# Substitutions in an antibody Fv designed against a 4'-phosphopantetheinyl transferase superfamily protein

The target was a 4'-phosphopantetheinyl transferase superfamily protein from Mycoplasmatota, possibly a single domain of it.

Target sequence: MNIGVDLVELNRFSSKNEKFFKRFMHEEEFAKFSQLNSKNQKIVYAASIWGIKEAMFKADNNYAKFAEFYIQRDENDQFWVHPNFDITISHTGRLLVAIVSKKNK

Starting Fv, numbered sequentially along each chain: VH: EVQLQQPGPVLVKPGASVRMSCKASGYTDELDLMNWVKQSHGKSLEWIGIINTYTGTAKYNQKFKGKATLTVDTSSSTAYMELNSLTSEDSAVYYCTREPMGQVGEVREEYWGQGTSVTVSS VL: DVVLTQTPLSLPVNIGDQASISCKSTKSLVREDGLNALDWYLQKPGQSPQLLIYLASKRASGVPDRFSGSGSGTDFTLKISRVEAEDLGVYYCFQSQHGLTFGSGTKLEIK

Here is the predicted structure of the unmutated complex.
Amino acid sequence: MNIGVDLVELNRFSSKNEKFFKRFMHEEEFAKFSQLNSKNQKIVYAASIWGIKEAMFKADNNYAKFAEFYIQRDENDQFWVHPNFDITISHTGRLLVAIVSKKNK
Amino acid sequence: EVQLQQPGPVLVKPGASVRMSCKASGYTDELDLMNWVKQSHGKSLEWIGIINTYTGTAKYNQKFKGKATLTVDTSSSTAYMELNSLTSEDSAVYYCTREPMGQVGEVREEYWGQGTSVTVSS
Amino acid sequence: DVVLTQTPLSLPVNIGDQASISCKSTKSLVREDGLNALDWYLQKPGQSPQLLIYLASKRASGVPDRFSGSGSGTDFTLKISRVEAEDLGVYYCFQSQHGLTFGSGTKLEIK
């Protein structure tokens, strides 16, 4: 299947420790995570990374080890980007949805 | 410290199904991946599939889609693989293996069960 | 699909010899971060496989320094500087860049 989706509860990440985040964040992603100033920004960032990576894994077997690849923000820091996937997220209240689609194959 | 326990040898008839367990003991990480690997006698290793133990999401080698089903029971720290419609070609040793989802900046840790021998009598 | 070809298939040695095993991949194993997604396993007789080398060149916990891995892209080598009896068994390379694939195996045995 070329499309993956994941629904994430934001408060899942509110009580997790540094080791937990390092299990699914690439070191570049964790560095950015650590620089965020507010708890809410950290939670939304973590949920975004998790949701996108779980959606990528649902779409492609190669993306099982979440810390071994990274996703980036575009040059305007508005959208999530990856060379092999189109990515979108939306969140409201306590939920975030991530949807990914594998680019051409 | 971490140990993966798999059942001993199983003899089954063609056409039947078998469900084998892989029970973790000792401390395990909250975010783990479990793989299943087949080794036919005198042959190389074949990857069957992988399951995220936190979410239960499983992905399969195309060769084993429809043949194998992976599940987890987090309350008992046990992963399962079911093989259906068994033939003599399914006779093999089946290993489970477990690793943390991410190990960047750490020495890699990886744990293997001792294997379950499945013999399909034909 | 990626194919990993190991040579030789059988490597007879005397204790104390140096041993060298090759693994060649039909596709590059370089990850997005520049590291090589190739691991080496040893399966001793009657045992489960055990990880020796990961990311082409890093030794797993407890693995003696007589084991070393090298290579990049499509060509990889495992070397044992001085073979000991406990090193006998079948060596497999394994790649995780294009699905998950084991190599054909190399049996290290007494000459």

All structures and outcomes described here were predicted by computation and judged at the modelled interface, not measured.

## Heavy T55S

Heavy T55, in CDR-H2, lay against target W50 and E54 and hydrogen-bonded to E54. With serine in its place, the variant scored above the starting design and became the baseline. S55 kept the hydrogen bond but gave up the packing, suggesting that the hydroxyl was useful here and the methyl group dispensable.

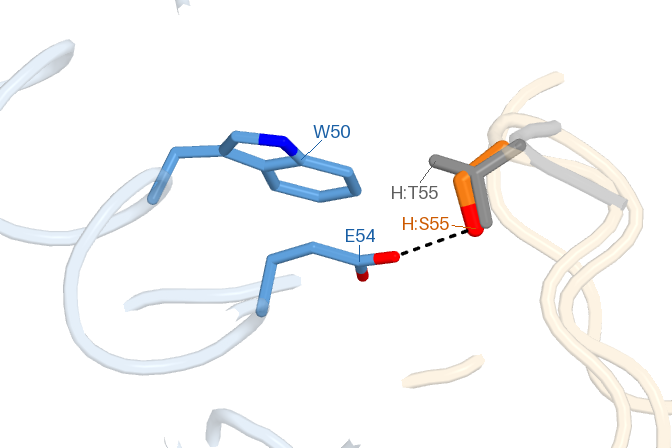
Heavy T55S beside target W50 and E54, with the old side chain in gray, the new one in orange and target residues in blue. Each close-up shows one of several predicted models, with close polar atoms joined by dashes; only those that persist from model to model count as bonds in the text.

## Heavy T57N

Nearby, heavy T57 hydrogen-bonded to target E54 and rested on F57. Asparagine reduced predicted binding and was not kept. N57 made the same contacts, but heavy I50 lost touch with target F57. Threonine's compact, branched shape may have suited the surrounding packing better.

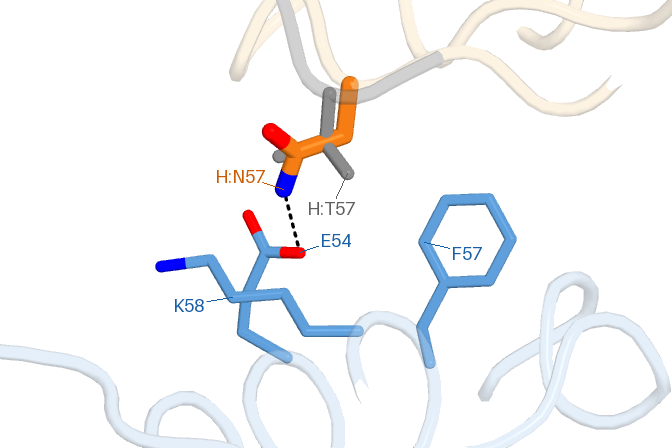
Heavy T57N with target E54, F57 and K58.

## Heavy M101F/light Q97K

Heavy M101, in CDR-H3, sat among target F24, W50 and F66, while light Q97, in CDR-L3, only grazed target N62. The modelled interface improved, and both substitutions entered the baseline.

Heavy F101 lay against target R23, F24 and F66, and its backbone hydrogen-bonded to R23, which lost its bonds to heavy G102. The backbone of light K97 bonded to target N62. A phenyl ring plausibly suited this aromatic patch, but neither substitution was tested alone, so the credit could not be divided.

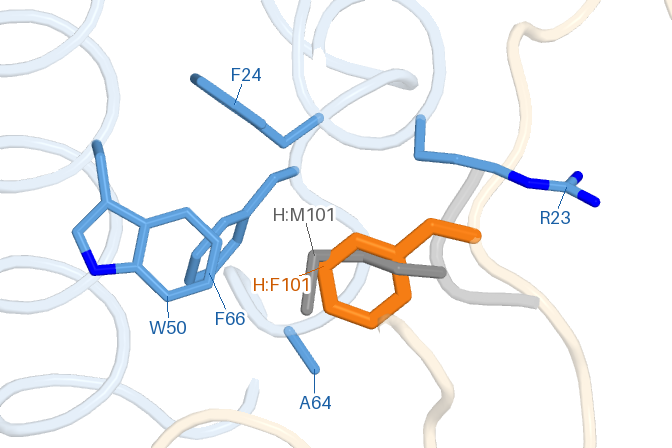
Heavy M101F with target R23, F24, W50, A64 and F66.

## Heavy E30L/light R31P

Heavy E30, in CDR-H1, formed a salt bridge with target K16 and touched F20. Light R31, in CDR-L1, was paired with target E68. The variant scored far below the baseline and was discarded. Heavy L30 turned to target R23, and light P31 made no lasting contact. Lost charge pairing was the likely cause, although either substitution could have been responsible.

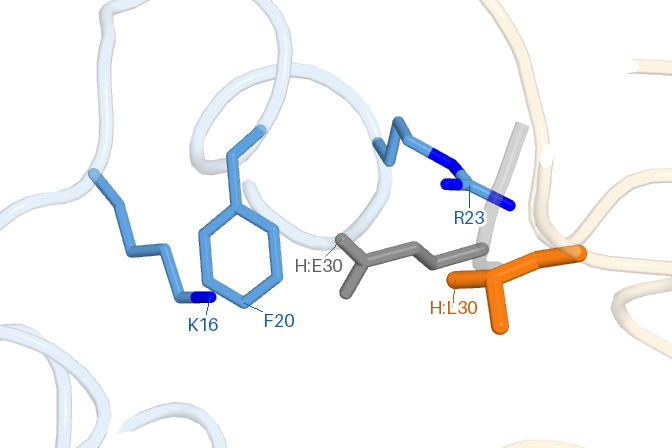
Heavy E30L with target K16, F20 and R23.

## Heavy Q103W

In CDR-H3, heavy Q103 hydrogen-bonded to the backbone of target M25 and lay against E27. On substitution with tryptophan, the modelled interface deteriorated sharply, so glutamine stayed. W103 merely brushed target K22 and E27, and heavy F101 and V104 also lost contacts. The bulky ring apparently could not replace an amide that fastened the loop to the target backbone.

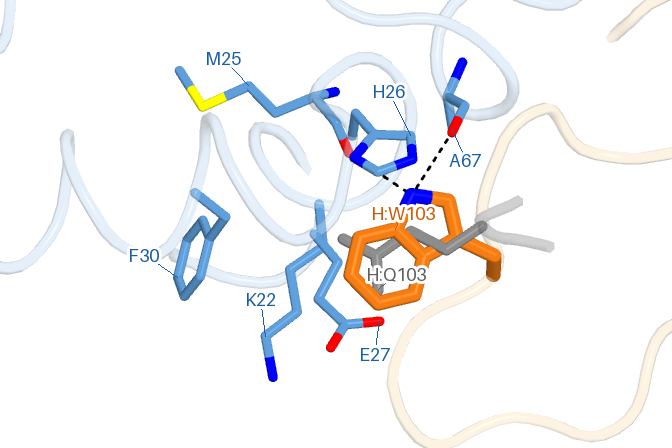
Heavy Q103W with target K22, M25, H26, E27, F30 and A67.

## Light R31T

This variant altered only light R31, the salt-bridge partner of target E68. Predicted binding was greatly reduced, and the baseline stood. Short and uncharged, T31 found no stable contact, while the rest of the interface held. This pointed to the salt bridge itself as important, and its loss could have been enough to explain the earlier result with light R31P.

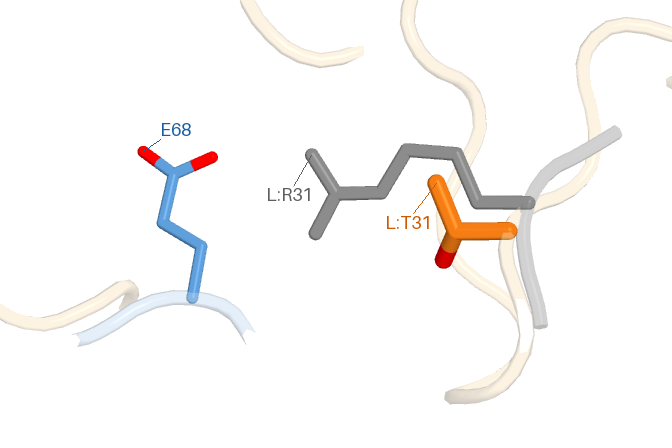
Light R31T with target E68.

## Heavy I50F/Q103L

Heavy I50, in CDR-H2, touched target F57, and heavy Q103 engaged target M25 and E27. Substituted together, they gave a variant that scored far below the baseline and was dropped. F50 reached target A64 as well as F57, but L103 only skimmed target K22 and A67. The pose shifted, and heavy T57 lost its hydrogen bond to target E54. Added bulk at heavy position 50, the missing amide at 103, or both may have displaced the Fv.

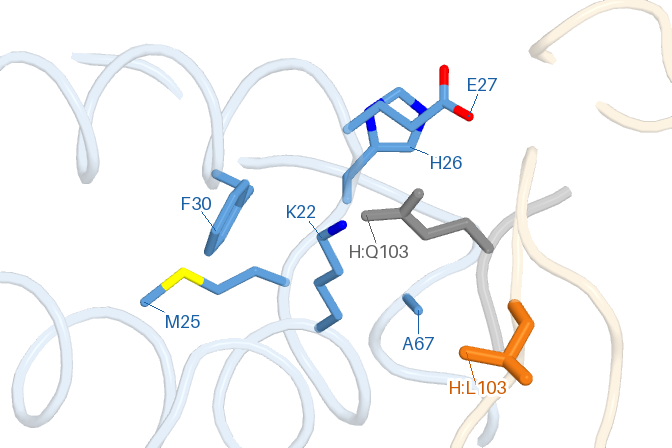
Heavy Q103L, from the I50F/Q103L variant, with target K22, M25, H26, E27, F30 and A67.

## Heavy Q103L

Here leucine alone replaced heavy Q103, the residue bonded to the target M25 backbone. The modelled interface deteriorated severely, and the substitution was rejected. L103 settled against target K22 and R23 without that bond, and heavy V104 left target E68. As with tryptophan, a hydrophobic side chain seemed a poor exchange for the amide. Because Q103L was so costly by itself, the effect of heavy I50F remained unknown.

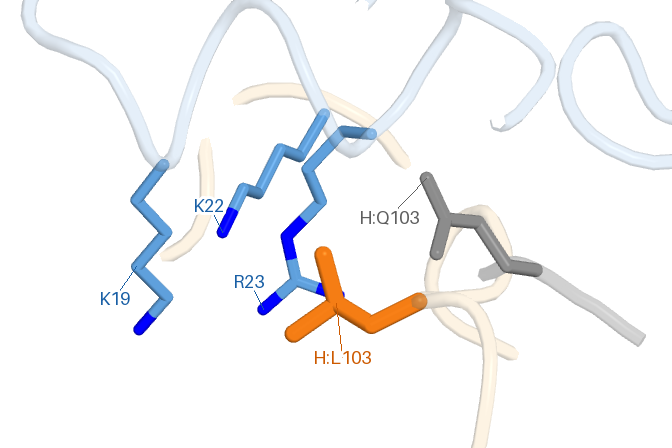
Heavy Q103L with target K19, K22 and R23, the old binder superimposed on the new pose.

## Heavy R108S

Heavy R108, in CDR-H3, formed a salt bridge with target E68 while lying close to the like-charged K65. Serine greatly reduced predicted binding and was not adopted. S108 had no persistent contact, and several CDR-H1 and CDR-H2 contacts rearranged. The attraction to target E68 probably outweighed any repulsion from K65.

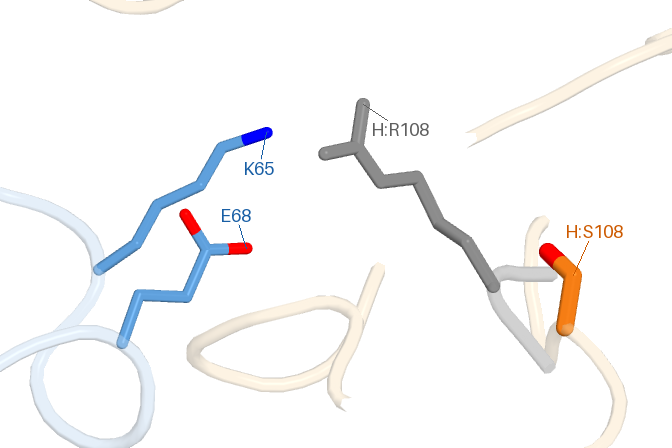
Heavy R108S with target K65 and E68.

## Heavy N52I

Heavy N52, in CDR-H2, made only glancing contact with target W50, E54, F57 and F66. The isoleucine variant scored above the baseline and replaced it. I52 nestled against target W50, F57 and F66, while heavy D32 gained a salt bridge and heavy L31 a backbone hydrogen bond, both to target R23. A branched hydrocarbon probably filled this aromatic site better than a small polar amide had.

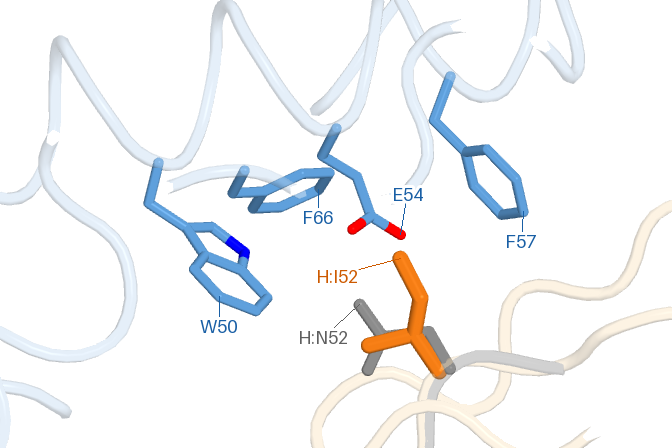
Heavy N52I with target W50, E54, F57 and F66.

## Heavy T57V

In this baseline, heavy T57 hydrogen-bonded to target E54 and touched F57 and K58. Valine left predicted binding essentially unchanged, and threonine was retained. V57 could not form the hydrogen bond but lay against the same target residues. Since valine mimics threonine's shape, whereas asparagine had kept the bond and fared worse, shape appeared to matter more than polarity here.

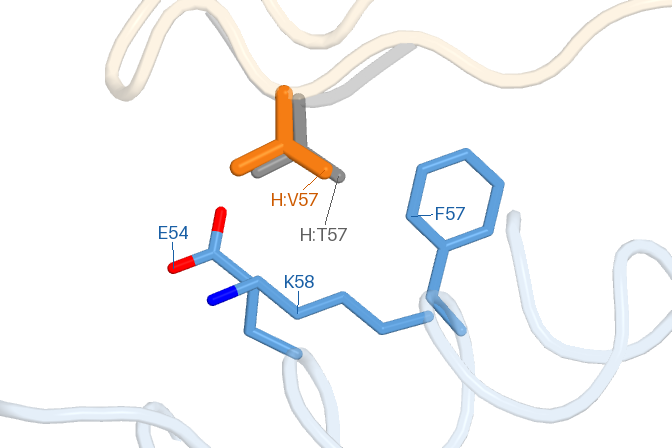
Heavy T57V with target E54, F57 and K58.

## Heavy L31D

Heavy L31, in CDR-H1, contacted target F20, R23 and W50, with a backbone hydrogen bond to R23. With aspartate the modelled interface deteriorated, so leucine remained. D31 traded those contacts for a salt bridge with target R12, and heavy E30 lost its own with target K16. The new charge pair apparently did not repay the lost hydrophobic packing.

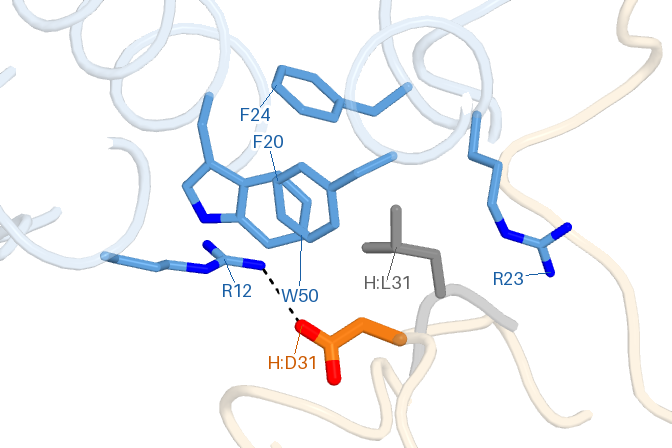
Heavy L31D with target R12, F20, R23, F24 and W50.

## Heavy S55F

Heavy S55 contributed a hydrogen bond to target E54. The phenylalanine variant scored far below the baseline and was set aside. F55 reached target F13, F20 and W50, but the hydrogen bond vanished, heavy D32 lost target R23, and heavy L33 left target A64 and K65. Together with serine's advantage over threonine, this suggested a position suited to a small hydroxyl side chain, where bulk disturbed other contacts.

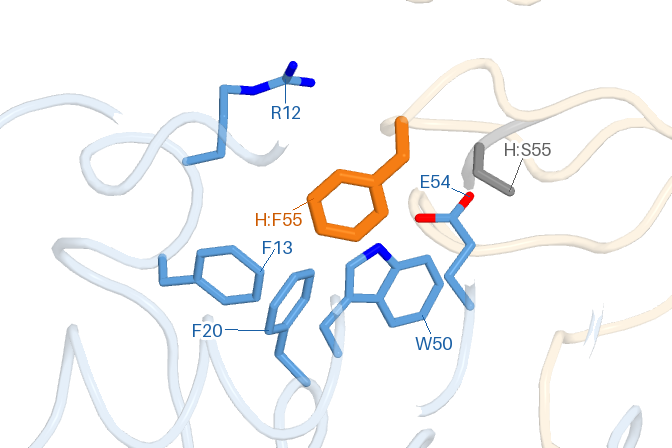
Heavy S55F with target R12, F13, F20, W50 and E54.

## Heavy P100G

Heavy P100, in CDR-H3, had only marginal contact with target R23. Predicted binding was much reduced with glycine, which was not carried forward. G100 was equally marginal, so direct contacts did not explain the result. Proline may have held the loop in shape, and without it heavy L33 and K59 lost some packing elsewhere.

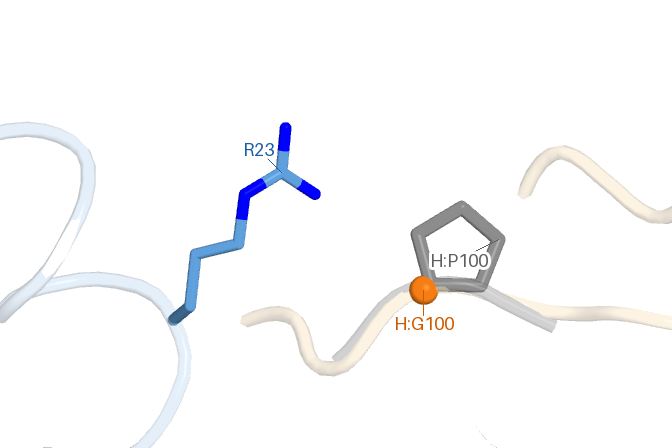
Heavy P100G with target R23.

## Heavy G102D

Heavy G102, in the same loop, lay just within reach of target R23, A67 and E68. Aspartate scored far below the baseline, and glycine was kept. The variant could not be placed reliably on the target, so its contacts were unknown. A side chain may have crowded the loop or brought negative charge too near target E68.

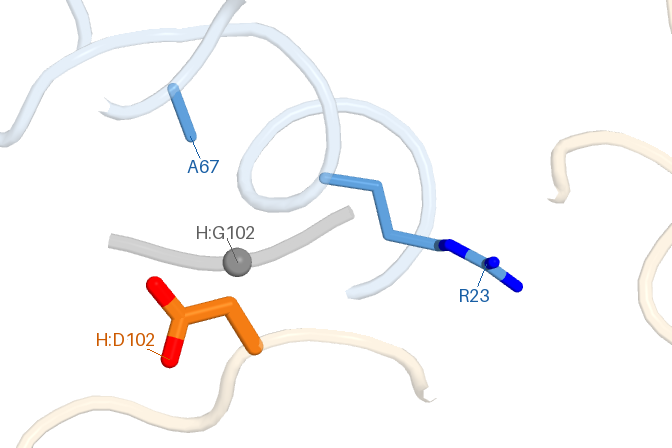
Heavy G102D with target R23 and A67.

## Heavy K59L

Heavy K59, in CDR-H2, ran along target F57, K58 and N61 and hydrogen-bonded to the K58 backbone. Leucine caused a large deterioration of the modelled interface and was discarded. L59 still touched target F57 and N61 but lost K58 entirely. Lysine probably served through both its long aliphatic stem and its terminal amine, and leucine offered no such hydrogen-bond donor.

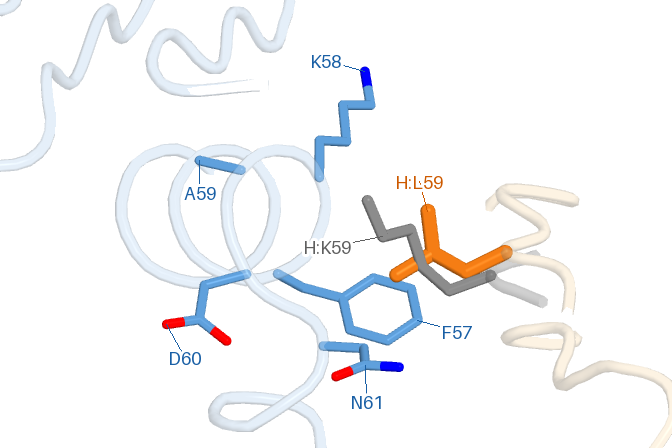
Heavy K59L with target F57, K58, A59, D60 and N61.

## Heavy R108E

Glutamate reversed the charge of heavy R108, which was paired with target E68 and lay near K65. Predicted binding was greatly reduced, leaving the baseline as it was. The modelled pose was too uncertain for contacts to be assigned. Glutamate might have complemented target K65, but this result and that for serine both suggested that pairing with E68 mattered more.

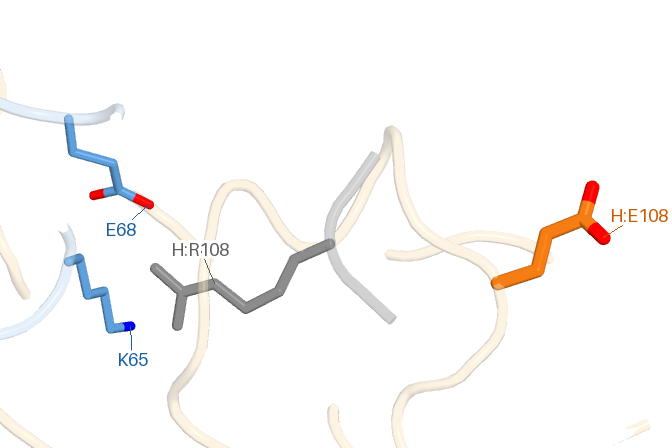
Heavy R108E with target K65 and E68, the variant superimposed on the earlier design's pose.

## The resulting design and the target's preferences

The best design carried heavy N52I/T55S/M101F and light Q97K. It scored far above the starting Fv, and its interface was predicted with confidence.

Final sequences: VH: EVQLQQPGPVLVKPGASVRMSCKASGYTDELDLMNWVKQSHGKSLEWIGIIITYSGTAKYNQKFKGKATLTVDTSSSTAYMELNSLTSEDSAVYYCTREPFGQVGEVREEYWGQGTSVTVSS VL: DVVLTQTPLSLPVNIGDQASISCKSTKSLVREDGLNALDWYLQKPGQSPQLLIYLASKRASGVPDRFSGSGSGTDFTLKISRVEAEDLGVYYCFQSKHGLTFGSGTKLEIK

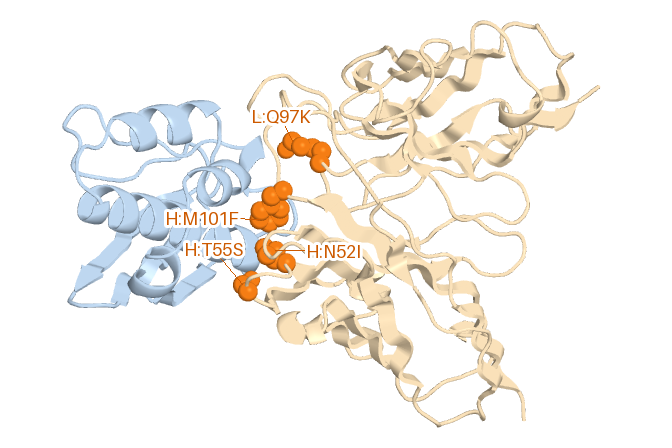
The whole final complex, with the target in pale blue, the binder in pale orange and side chains that differ from the start as orange spheres.

The predictions favored hydrophobic side chains against the target's aromatic residues F20, F24, W50, F57 and F66. Leucine at heavy 31 and isoleucine at heavy 52 supplied these, as did phenylalanine at heavy 101, though it was tested only alongside light K97. Near target E54, they favored a small serine at heavy 55 and a compact, branched threonine or valine at heavy 57.

Around this core, the predictions favored specific polar partners: arginines at heavy 108 and light 31 for target E68, glutamine at heavy 103 for the target M25 backbone, and lysine at heavy 59 for the target K58 backbone. Acidic heavy D29, E30, D32 and E99 complemented target K16, R23 and K65, although none was tested alone. CDR-H3 scored best with heavy P100 and G102 intact, probably because they preserved its shape.

The changes to avoid, on these predictions, were removing either arginine, placing hydrophobic residues at heavy 59 or 103, adding bulk at heavy 55, and introducing aspartate at heavy 31 or 102. Added hydrophobic contact was favored where it replaced a loosely engaged polar residue, but not where it cost an anchoring hydrogen bond or salt bridge.